Researcher: The target is the regulatory protein ArsR from Asticcacaulis, possibly a single domain of it: MTVTAHDLQNLKPNVQRATRMLKLLASEHRLMILCRLFEGEASVSDLADYLGQPIAGTSQHLAKMRAENLVITRRDGQTIYYSIGDPAAQNIVSTLCEIYRR

The starting minibinder is: DEEEFDEFFDEDEEYSDEGLYFLKEAMVYIFEFLAELFGLKTKNVRAYLFGLNSSELKKFAKRMVKALEGENPKENLKKFLAEI

Predicted complex (target, then binder):
């Protein structure tokens, strides 16, 4: 029950991660993007196909998520791949995605 | 703060029924995670969230983000949980 000294040392980053997740839940499409990226990195065209949405709208979602450091990019030639930007946030995302896929 | 958060929120976005259910489940998980970190009870959170429509859920999320970004997130969350 009682928060330990170790839990207090990790408290602010975990609150910040949870707060970022709440902001993402403002859009069903952004939540779907996170669930797809949990399985591995993806290009914007992969994500647009997954959502069944135009690339332009998908790019707007990704820009918001990148601005909050929830996704990061890497370039491989002419293609940009997106992935979840904070490994500690992946535990939260994995649990949410397991709930959704049940 | 509120203006930046409004950029994140699309007030005109409509949730599908499945999406609304998933968003509520996700918010229950996040609140249970936060409550566990702070040693707080979450008995009423699920019933409260599942009673909300899409507009009310967005307002709830905005309120909670503001509380968590405030000076005393533990005390703010405790007060919020006592209200529901």
């Amino acid at each position: 029950m009682t928060v330990t000294a170790h839990d207090l040392q990790n408290l602010k980053p975990n609150v910040q991660r949870a707060t970022r997740m709440l902001k993402l839940l403002a859009s069903e499409h952004r939540l779907m993007i996170l669930c797809r990226l949990f399985e591995g990195e993806a290009s914007v065209s992969d994500l647009a196909d997954y959502l069944g949405q135009p690339i332009a709208g998908t790019s707007q979602h990704l820009a918001k998520m990148r601005a909050e450091n929830l996704v990061i990019t890497r370039r491989d030639g002419q293609t940009i791949y997106y992935s979840i930007g904070d490994p500690a946030a992946q535990n939260i995302v994995s649990t949410l995605c397991e709930i959704y896929r049940r | 703060d509120e203006e930046e958060f409004d950029e994140f929120f699309d007030e005109d976005e409509e949730y599908s029924d499945e999406g609304l259910y998933f968003l509520k489940e996700a918010m229950v998980y996040i609140f249970e995670f936060l409550a566990e970190l702070f040693g707080l009870k979450t008995k009423n959170v699920r019933a409260y969230l599942f009673g909300l429509n899409s507009s009310e859920l967005k307002k709830f999320a905005k309120r909670m983000v503001k509380a968590l970004e405030g000076e005393n997130p533990k005390e703010n969350l405790k007060k919020f949980l006592a209200e529901i």

Modeller: None of these binders has been made or tested; all structures and binding effects are predictions.

Researcher: The first step mutates the binder's Asp1 to Asn, Asp10 to Leu and Met27 to Val. Neither loop aspartate has a steady contact, while Met27 in helix 2 rests on target Leu25. What does this do to the strength of the complex?

Modeller: Nothing notable is predicted, so the starting design remains the parent sequence. Asn1 and Leu10 find no partner, and the shorter Val27 only grazes target Leu22. Methionine's reach to Leu25 seems dispensable.

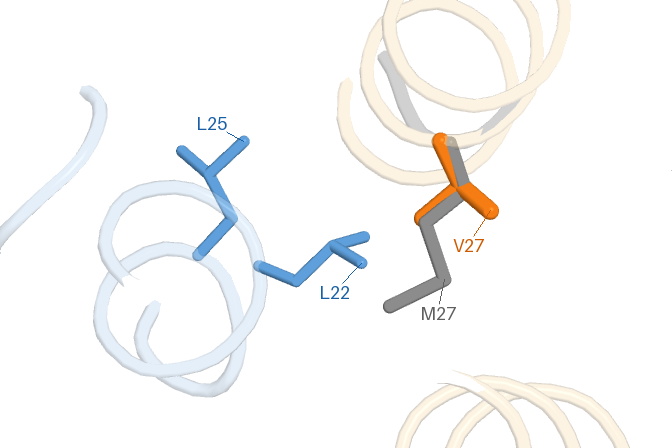
Met27 to Val near target Leu22 and Leu25, with the old side chain gray, the new one orange and target residues blue. Only one of the repeated predictions is pictured each time, with dashes for its possible hydrogen bonds; the text goes by what most predictions agree on, which may be fewer bonds.

Researcher: Consider Tyr15 to Phe and Glu18 to Ile. The loop residue Tyr15 touches target Ala26 and Glu28 and hydrogen-bonds to Ala26's backbone; Glu18 in helix 2 meets target Tyr100. Does this raise, lower or preserve binding?

Modeller: It preserves predicted binding, and the parent stays. Phe15 loses the hydrogen bond but lies along target Ala26, Ser27 and Glu28, while Ile18 still meets Tyr100. Packing may compensate for the missing hydroxyl.

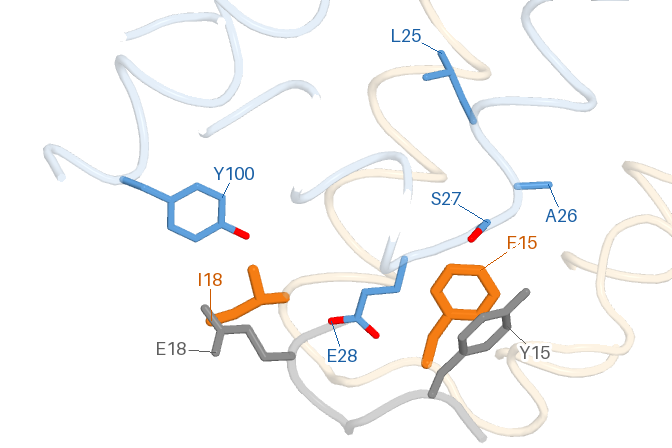
Tyr15 to Phe and Glu18 to Ile, with target Ala26, Ser27, Glu28 and Tyr100.

Researcher: Next come Phe9 to Trp, Ser16 to Lys and Phe33 to Val. Phe9 touches target Ala26, Ser16 hydrogen-bonds to target Glu28, and Phe33 in helix 2 leans on target Asn14. Do these improve binding, or are they a liability?

Modeller: They're a predicted liability and are dropped. Trp9 keeps its contact, but Lys16 loses the hydrogen bonds to Glu28 despite its complementary charge, and Val33 shifts to target Leu8 and Leu11. Either change could be responsible.

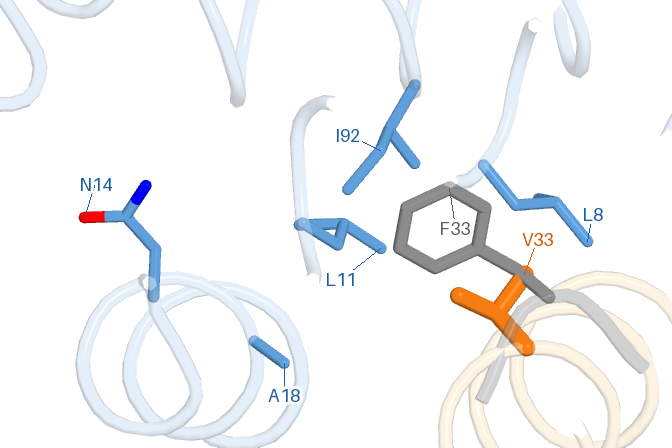
Phe33 to Val, with target Leu8, Leu11 and Asn14.

Researcher: Take Glu7 to Asp, Phe8 to Tyr and Glu18 to Asn. In helix 1, Glu7 makes a backbone hydrogen bond to target Lys64. Phe8 makes one to target Arg30 and sits among target Lys23, Lys64 and Glu68. Glu18 touches target Tyr100. Would you expect destabilisation?

Modeller: No, predicted stability stays about the same, as does the parent. Both backbone bonds survive, Tyr8 adds a hydrogen bond to Glu68, and Asn18 only brushes Tyr100. Retaining the ring probably preserves the fit at position 8.

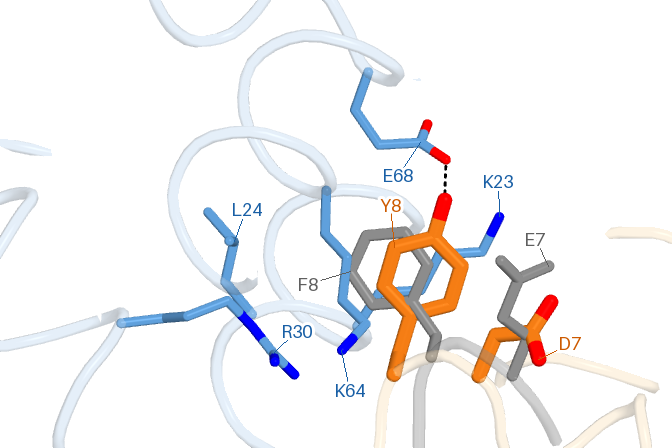
Phe8 to Tyr and Glu7 to Asp, with target Lys23, Arg30, Lys64 and Glu68.

Researcher: What do Glu18 to Asp and Leu34 to Lys do to the complex? Glu18 meets target Tyr100, and Leu34 in helix 2 covers target Val15 and Ala18.

Modeller: They weaken it greatly in the prediction and are discarded. The binder has no reliable placement, so new contacts can't be described. I suspect Lys34, since burying a charge against nonpolar residues is costly and position 18 has tolerated other changes.

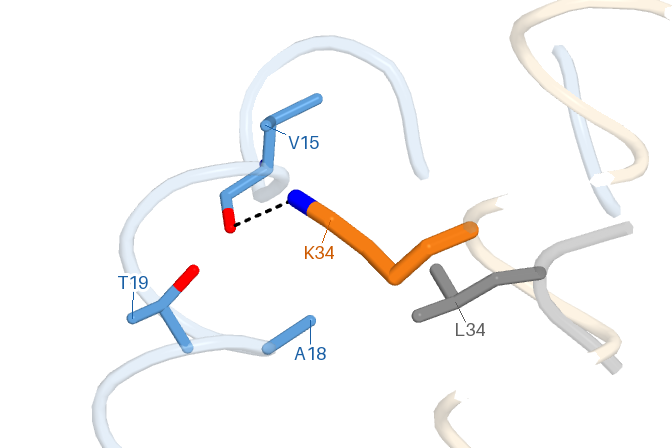
Leu34 to Lys, with target Val15, Ala18 and Thr19.

Researcher: Consider Phe22 to Met and Ala35 to Gly, both in helix 2. Phe22 nestles among target Leu31, Cys35, Leu96 and Tyr100; Ala35 has no lasting contact. Is binding raised, lowered or preserved?

Modeller: Predicted binding is raised, and this becomes the parent sequence. Met22 keeps those partners except Cys35, and Gly35 gains none. Elsewhere, binder Met27, Phe33 and Pro73 reach target Leu22, Ala18 and Val15, respectively. Flexible methionine may let the helix settle closer, though glycine could contribute.

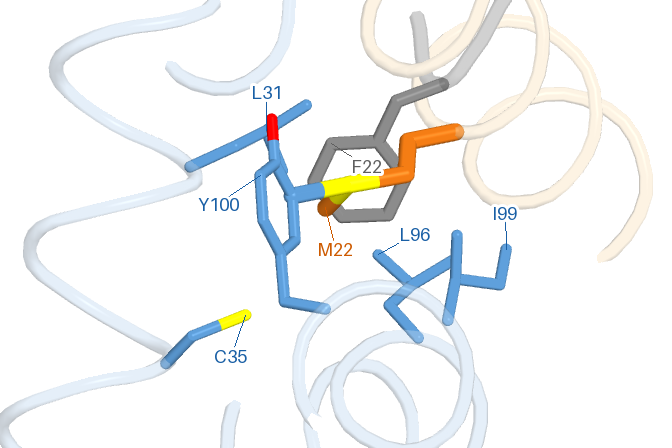
Phe22 to Met, with target Leu31, Cys35, Leu96 and Tyr100.

Researcher: Are Ala26 to Met, Tyr29 to Phe and Val65 to Ala an improvement or a liability? Binder Ala26 faces target Leu96, and Tyr29 touches target Met1, Asn91 and Ile92. Val65 in helix 4 meets target Thr19, Leu22 and Lys23.

Modeller: A large predicted liability, so none is kept. Met26 reaches target Leu25, Leu31 and Leu96, Phe29 retains only Ile92, and Ala65 scarcely reaches its partners. Extra bulk at 26 may push the helix outward, while alanine at 65 may leave a gap.

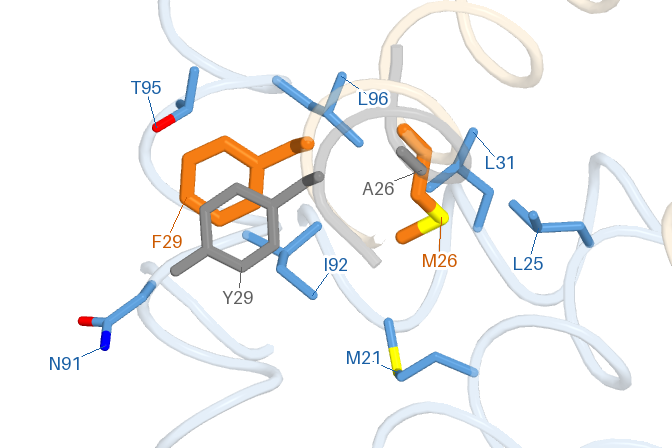
Ala26 to Met and Tyr29 to Phe, with target Leu25, Leu31, Ile92 and Leu96.

Researcher: Would you expect Tyr21 to Glu and Tyr29 to Leu to destabilise the complex? In helix 2, Tyr21 lies against target Ile99, and Tyr29 against target Met1, Asn91 and Ile92.

Modeller: No, it is likely stabilised, and both mutations join the parent. Leu29 contacts target Ile92 and Thr95, while Glu21 just skims target Tyr100. A compact aliphatic side chain may fit that target helix better than a ring, although Leu29's effect isn't isolated.

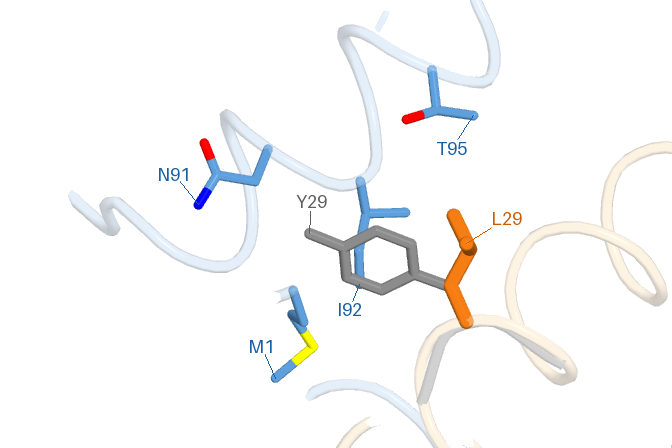
Tyr29 to Leu, with target Met1, Asn91, Ile92 and Thr95.

Researcher: Now Glu25 to Tyr, Ile30 to Val and Leu68 to Asp. Glu25 touches target Ile99, and Ile30 sits among target Ala18, Met21, Leu22 and Ile92. Leu68 in helix 4 covers target Val15 and Thr19. What happens to the complex's strength?

Modeller: It falls sharply in the prediction, with no trustworthy binding arrangement, so the parent stands. Aspartate against nonpolar Val15 is a plausible cause, but a cavity at 30 or crowding at 25 could also matter.

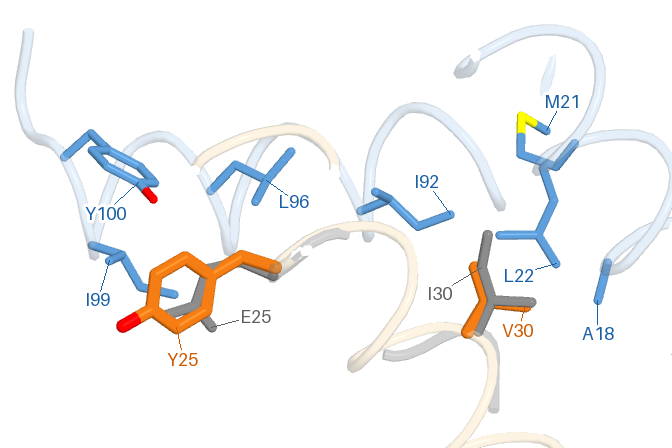
Ile30 to Val and Glu25 to Tyr, with target Ala18, Met21, Leu22 and Ile99.

Researcher: Consider Leu23 to Phe and Phe33 to Tyr in helix 2. Leu23 contacts target Leu25 and Leu31; Phe33 contacts target Met1, Val3, Asn14 and Ala18. Do they raise, lower or preserve binding?

Modeller: They preserve it in the model and aren't adopted. Phe23 spreads across target Leu22, Leu25 and Ala26, and Tyr33 keeps Asn14 and Ala18. Both sites appear to accommodate a ring, though binder Ile30 loses touch with Ala18.

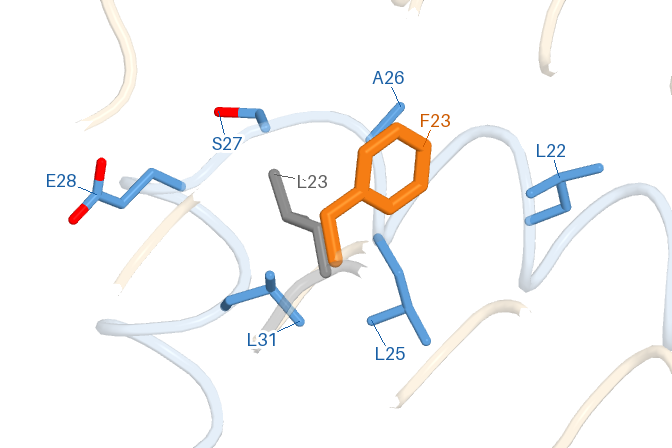
Leu23 to Phe, with target Leu22, Leu25, Ala26 and Leu31.

Researcher: Do Phe8 to Asp and Glu69 to His help or hurt? Phe8 lies among target Lys23, Leu24, Lys64 and Glu68. Glu69 in helix 4 touches target Thr19 and forms a salt bridge with Lys23.

Modeller: They hurt predicted binding badly and are set aside. Asp8 forms salt bridges with Lys23 and Lys64 but loses most of the ring's packing. His69 loses its salt bridge and hardly reaches Thr19. The new charge pairs apparently can't repay those losses.

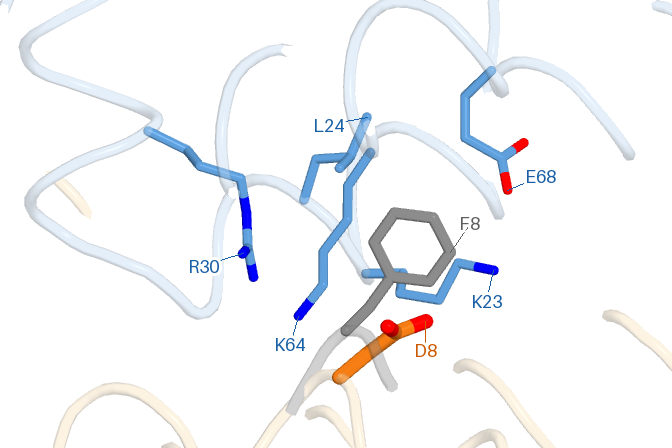
Phe8 to Asp, with target Lys23, Leu24, Lys64 and Glu68.

Researcher: Would Phe8 to Met and Phe33 to Ile destabilise the complex? The first ring meets target Lys23, Leu24, Lys64 and Glu68, the second target Met1, Val3, Asn14 and Ala18.

Modeller: Yes, it is likely destabilised, so the parent is unchanged. Met8 keeps the same partners, but Ile33 trades its own for target Ile92. Valine at 33 also accompanied a decline and tyrosine did not, suggesting that this site prefers an aromatic ring.

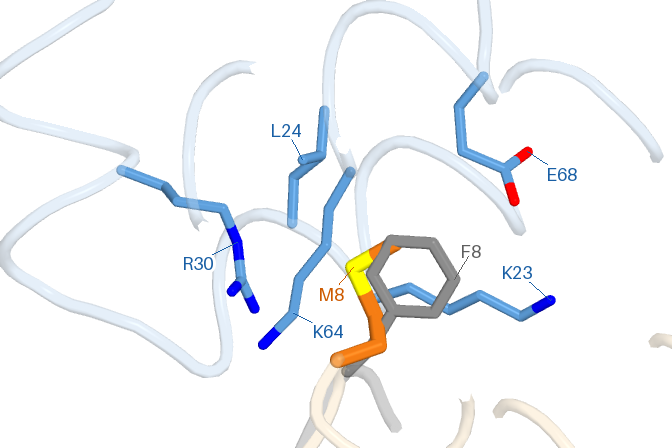
Phe8 to Met, with target Lys23, Leu24, Lys64 and Glu68.

Researcher: What do Asp10 to Leu, Glu18 to Ile and Leu23 to Phe do together? In this parent, neither Asp10 nor Glu18 holds a steady contact, and Leu23 touches target Leu25 and Leu31.

Modeller: They strengthen the predicted complex, giving a new parent. Ile18 meets target Tyr100, Phe23 covers target Leu22, Leu25 and Ala26, and Leu10 has no partner. Binder Glu11 now hydrogen-bonds to target Ser27 and His61, while binder Glu13 releases Ser27 and target Glu28. Each mutation appeared earlier in a neutral step, so the gain may depend on their combination or the changed parent.

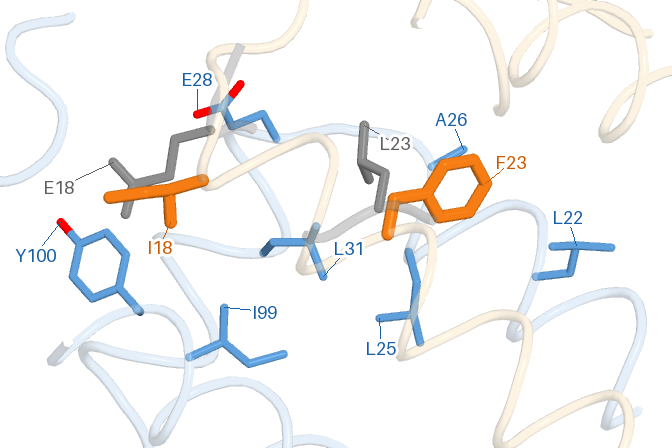
Leu23 to Phe and Glu18 to Ile, with target Leu22, Leu25, Ala26 and Tyr100.

Researcher: Consider Glu21 to Leu and Ile30 to Phe. Glu21 now touches target Ile99 and forms a salt bridge with target Arg102; Ile30 rests on target Met21 and Leu22. Does binding rise, fall or hold?

Modeller: Predicted binding falls steeply, and neither is retained. Leu21 keeps Ile99 but cannot pair with Arg102. Phe30 shifts to target Ala18, Thr19 and Leu22, and binder Phe8, Phe9 and Glu11 lose contacts. An oversized ring may displace the binder, compounding the lost salt bridge.

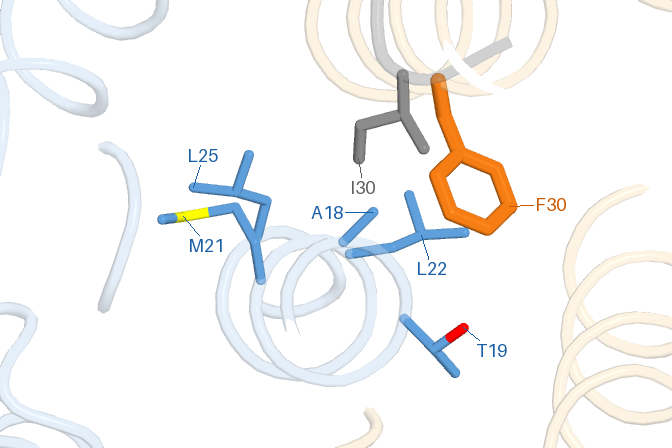
Ile30 to Phe, with target Ala18, Thr19, Met21 and Leu22.

Researcher: Are Tyr15 to Phe and Tyr48 to Phe a benefit or a liability? Tyr15 touches target Ala26 and hydrogen-bonds to its backbone; Tyr48 in helix 3 has no stable target contact.

Modeller: Neither; they're predicted to be neutral, leaving the parent as it is. Phe15 again exchanges the hydrogen bond for contact along target Ala26, Ser27 and Glu28, and Phe48 stays uninvolved. The hydroxyl at 15 looks optional.

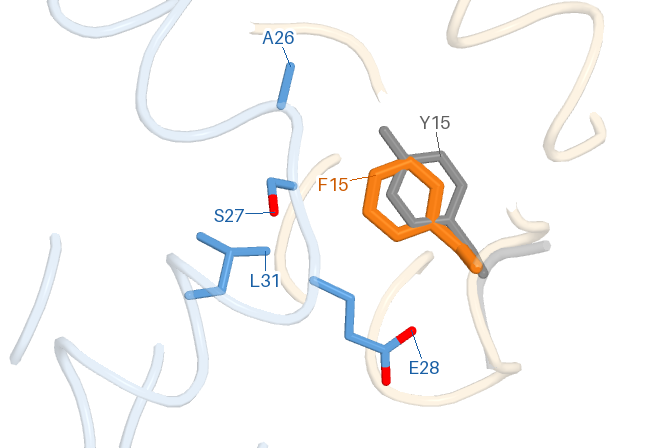
Tyr15 to Phe, with target Ala26, Ser27 and Glu28.

Researcher: Would you expect Glu25 to Met and Met27 to Val to destabilise the complex? Glu25 lies along target Thr95, Leu96 and Ile99, and Met27 touches target Leu22.

Modeller: No, stability likely stays the same, and the parent is kept. Met25 retains Leu96 and Ile99, while Val27 makes only glancing contact with Leu22. Methionine can probably stand in for the nonpolar stem of glutamate.

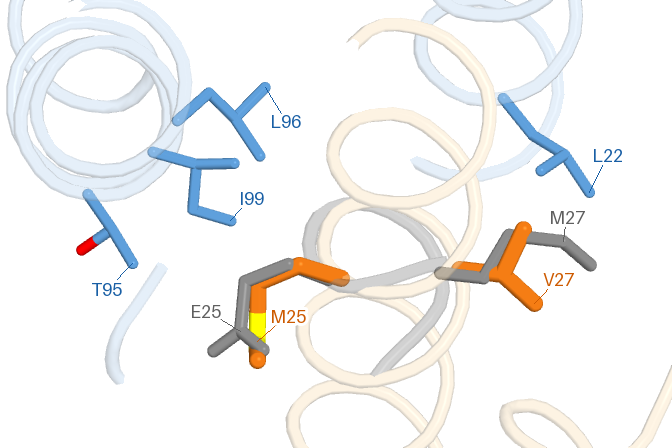
Glu25 to Met and Met27 to Val, with target Leu22, Thr95, Leu96 and Ile99.

Researcher: Which design is best overall?

Modeller: The current parent, carrying Leu10, Ile18, Glu21, Met22, Phe23, Leu29 and Gly35. Its modelled interface is confident, and it is predicted to bind far better than the start: DEEEFDEFFLEDEEYSDIGLEMFKEAMVLIFEFLGELFGLKTKNVRAYLFGLNSSELKKFAKRMVKALEGENPKENLKKFLAEI

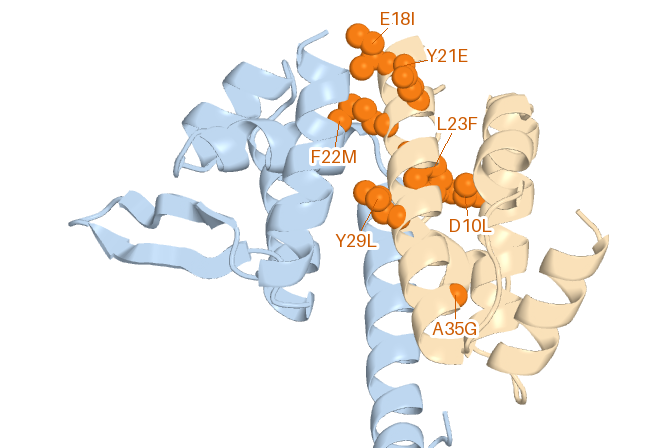
The final complex, with the target pale blue, the binder pale orange and side chains that differ from the start as orange spheres.

Researcher: What does this target want from a binder?

Modeller: The predictions favor a closely fitted hydrophobic face on helix 2, though grouped mutations leave individual contributions uncertain. Binder Ile18, Met22, Ala26 and Leu29 cover the target surface running from Ile92 to Tyr100. Binder Phe23, Ile30 and Leu34, with Val65 and Leu68 from helix 4, cover the stretch from target Val15 to Ala26. Aromatic rings are favored at binder positions 8 and 33.

Around that core, the predictions favor keeping binder Ser16 bonded to target Glu28, and binder Glu21 and Glu69 paired with target Arg102 and Lys23. Binder position 15 accepts Tyr or Phe, and 27 accepts Met or Val. The changes to avoid, going by the modelled declines, are charges at binder positions 8, 34 and 68, extra bulk at 26, resizing Ile30 and shrinking Val65.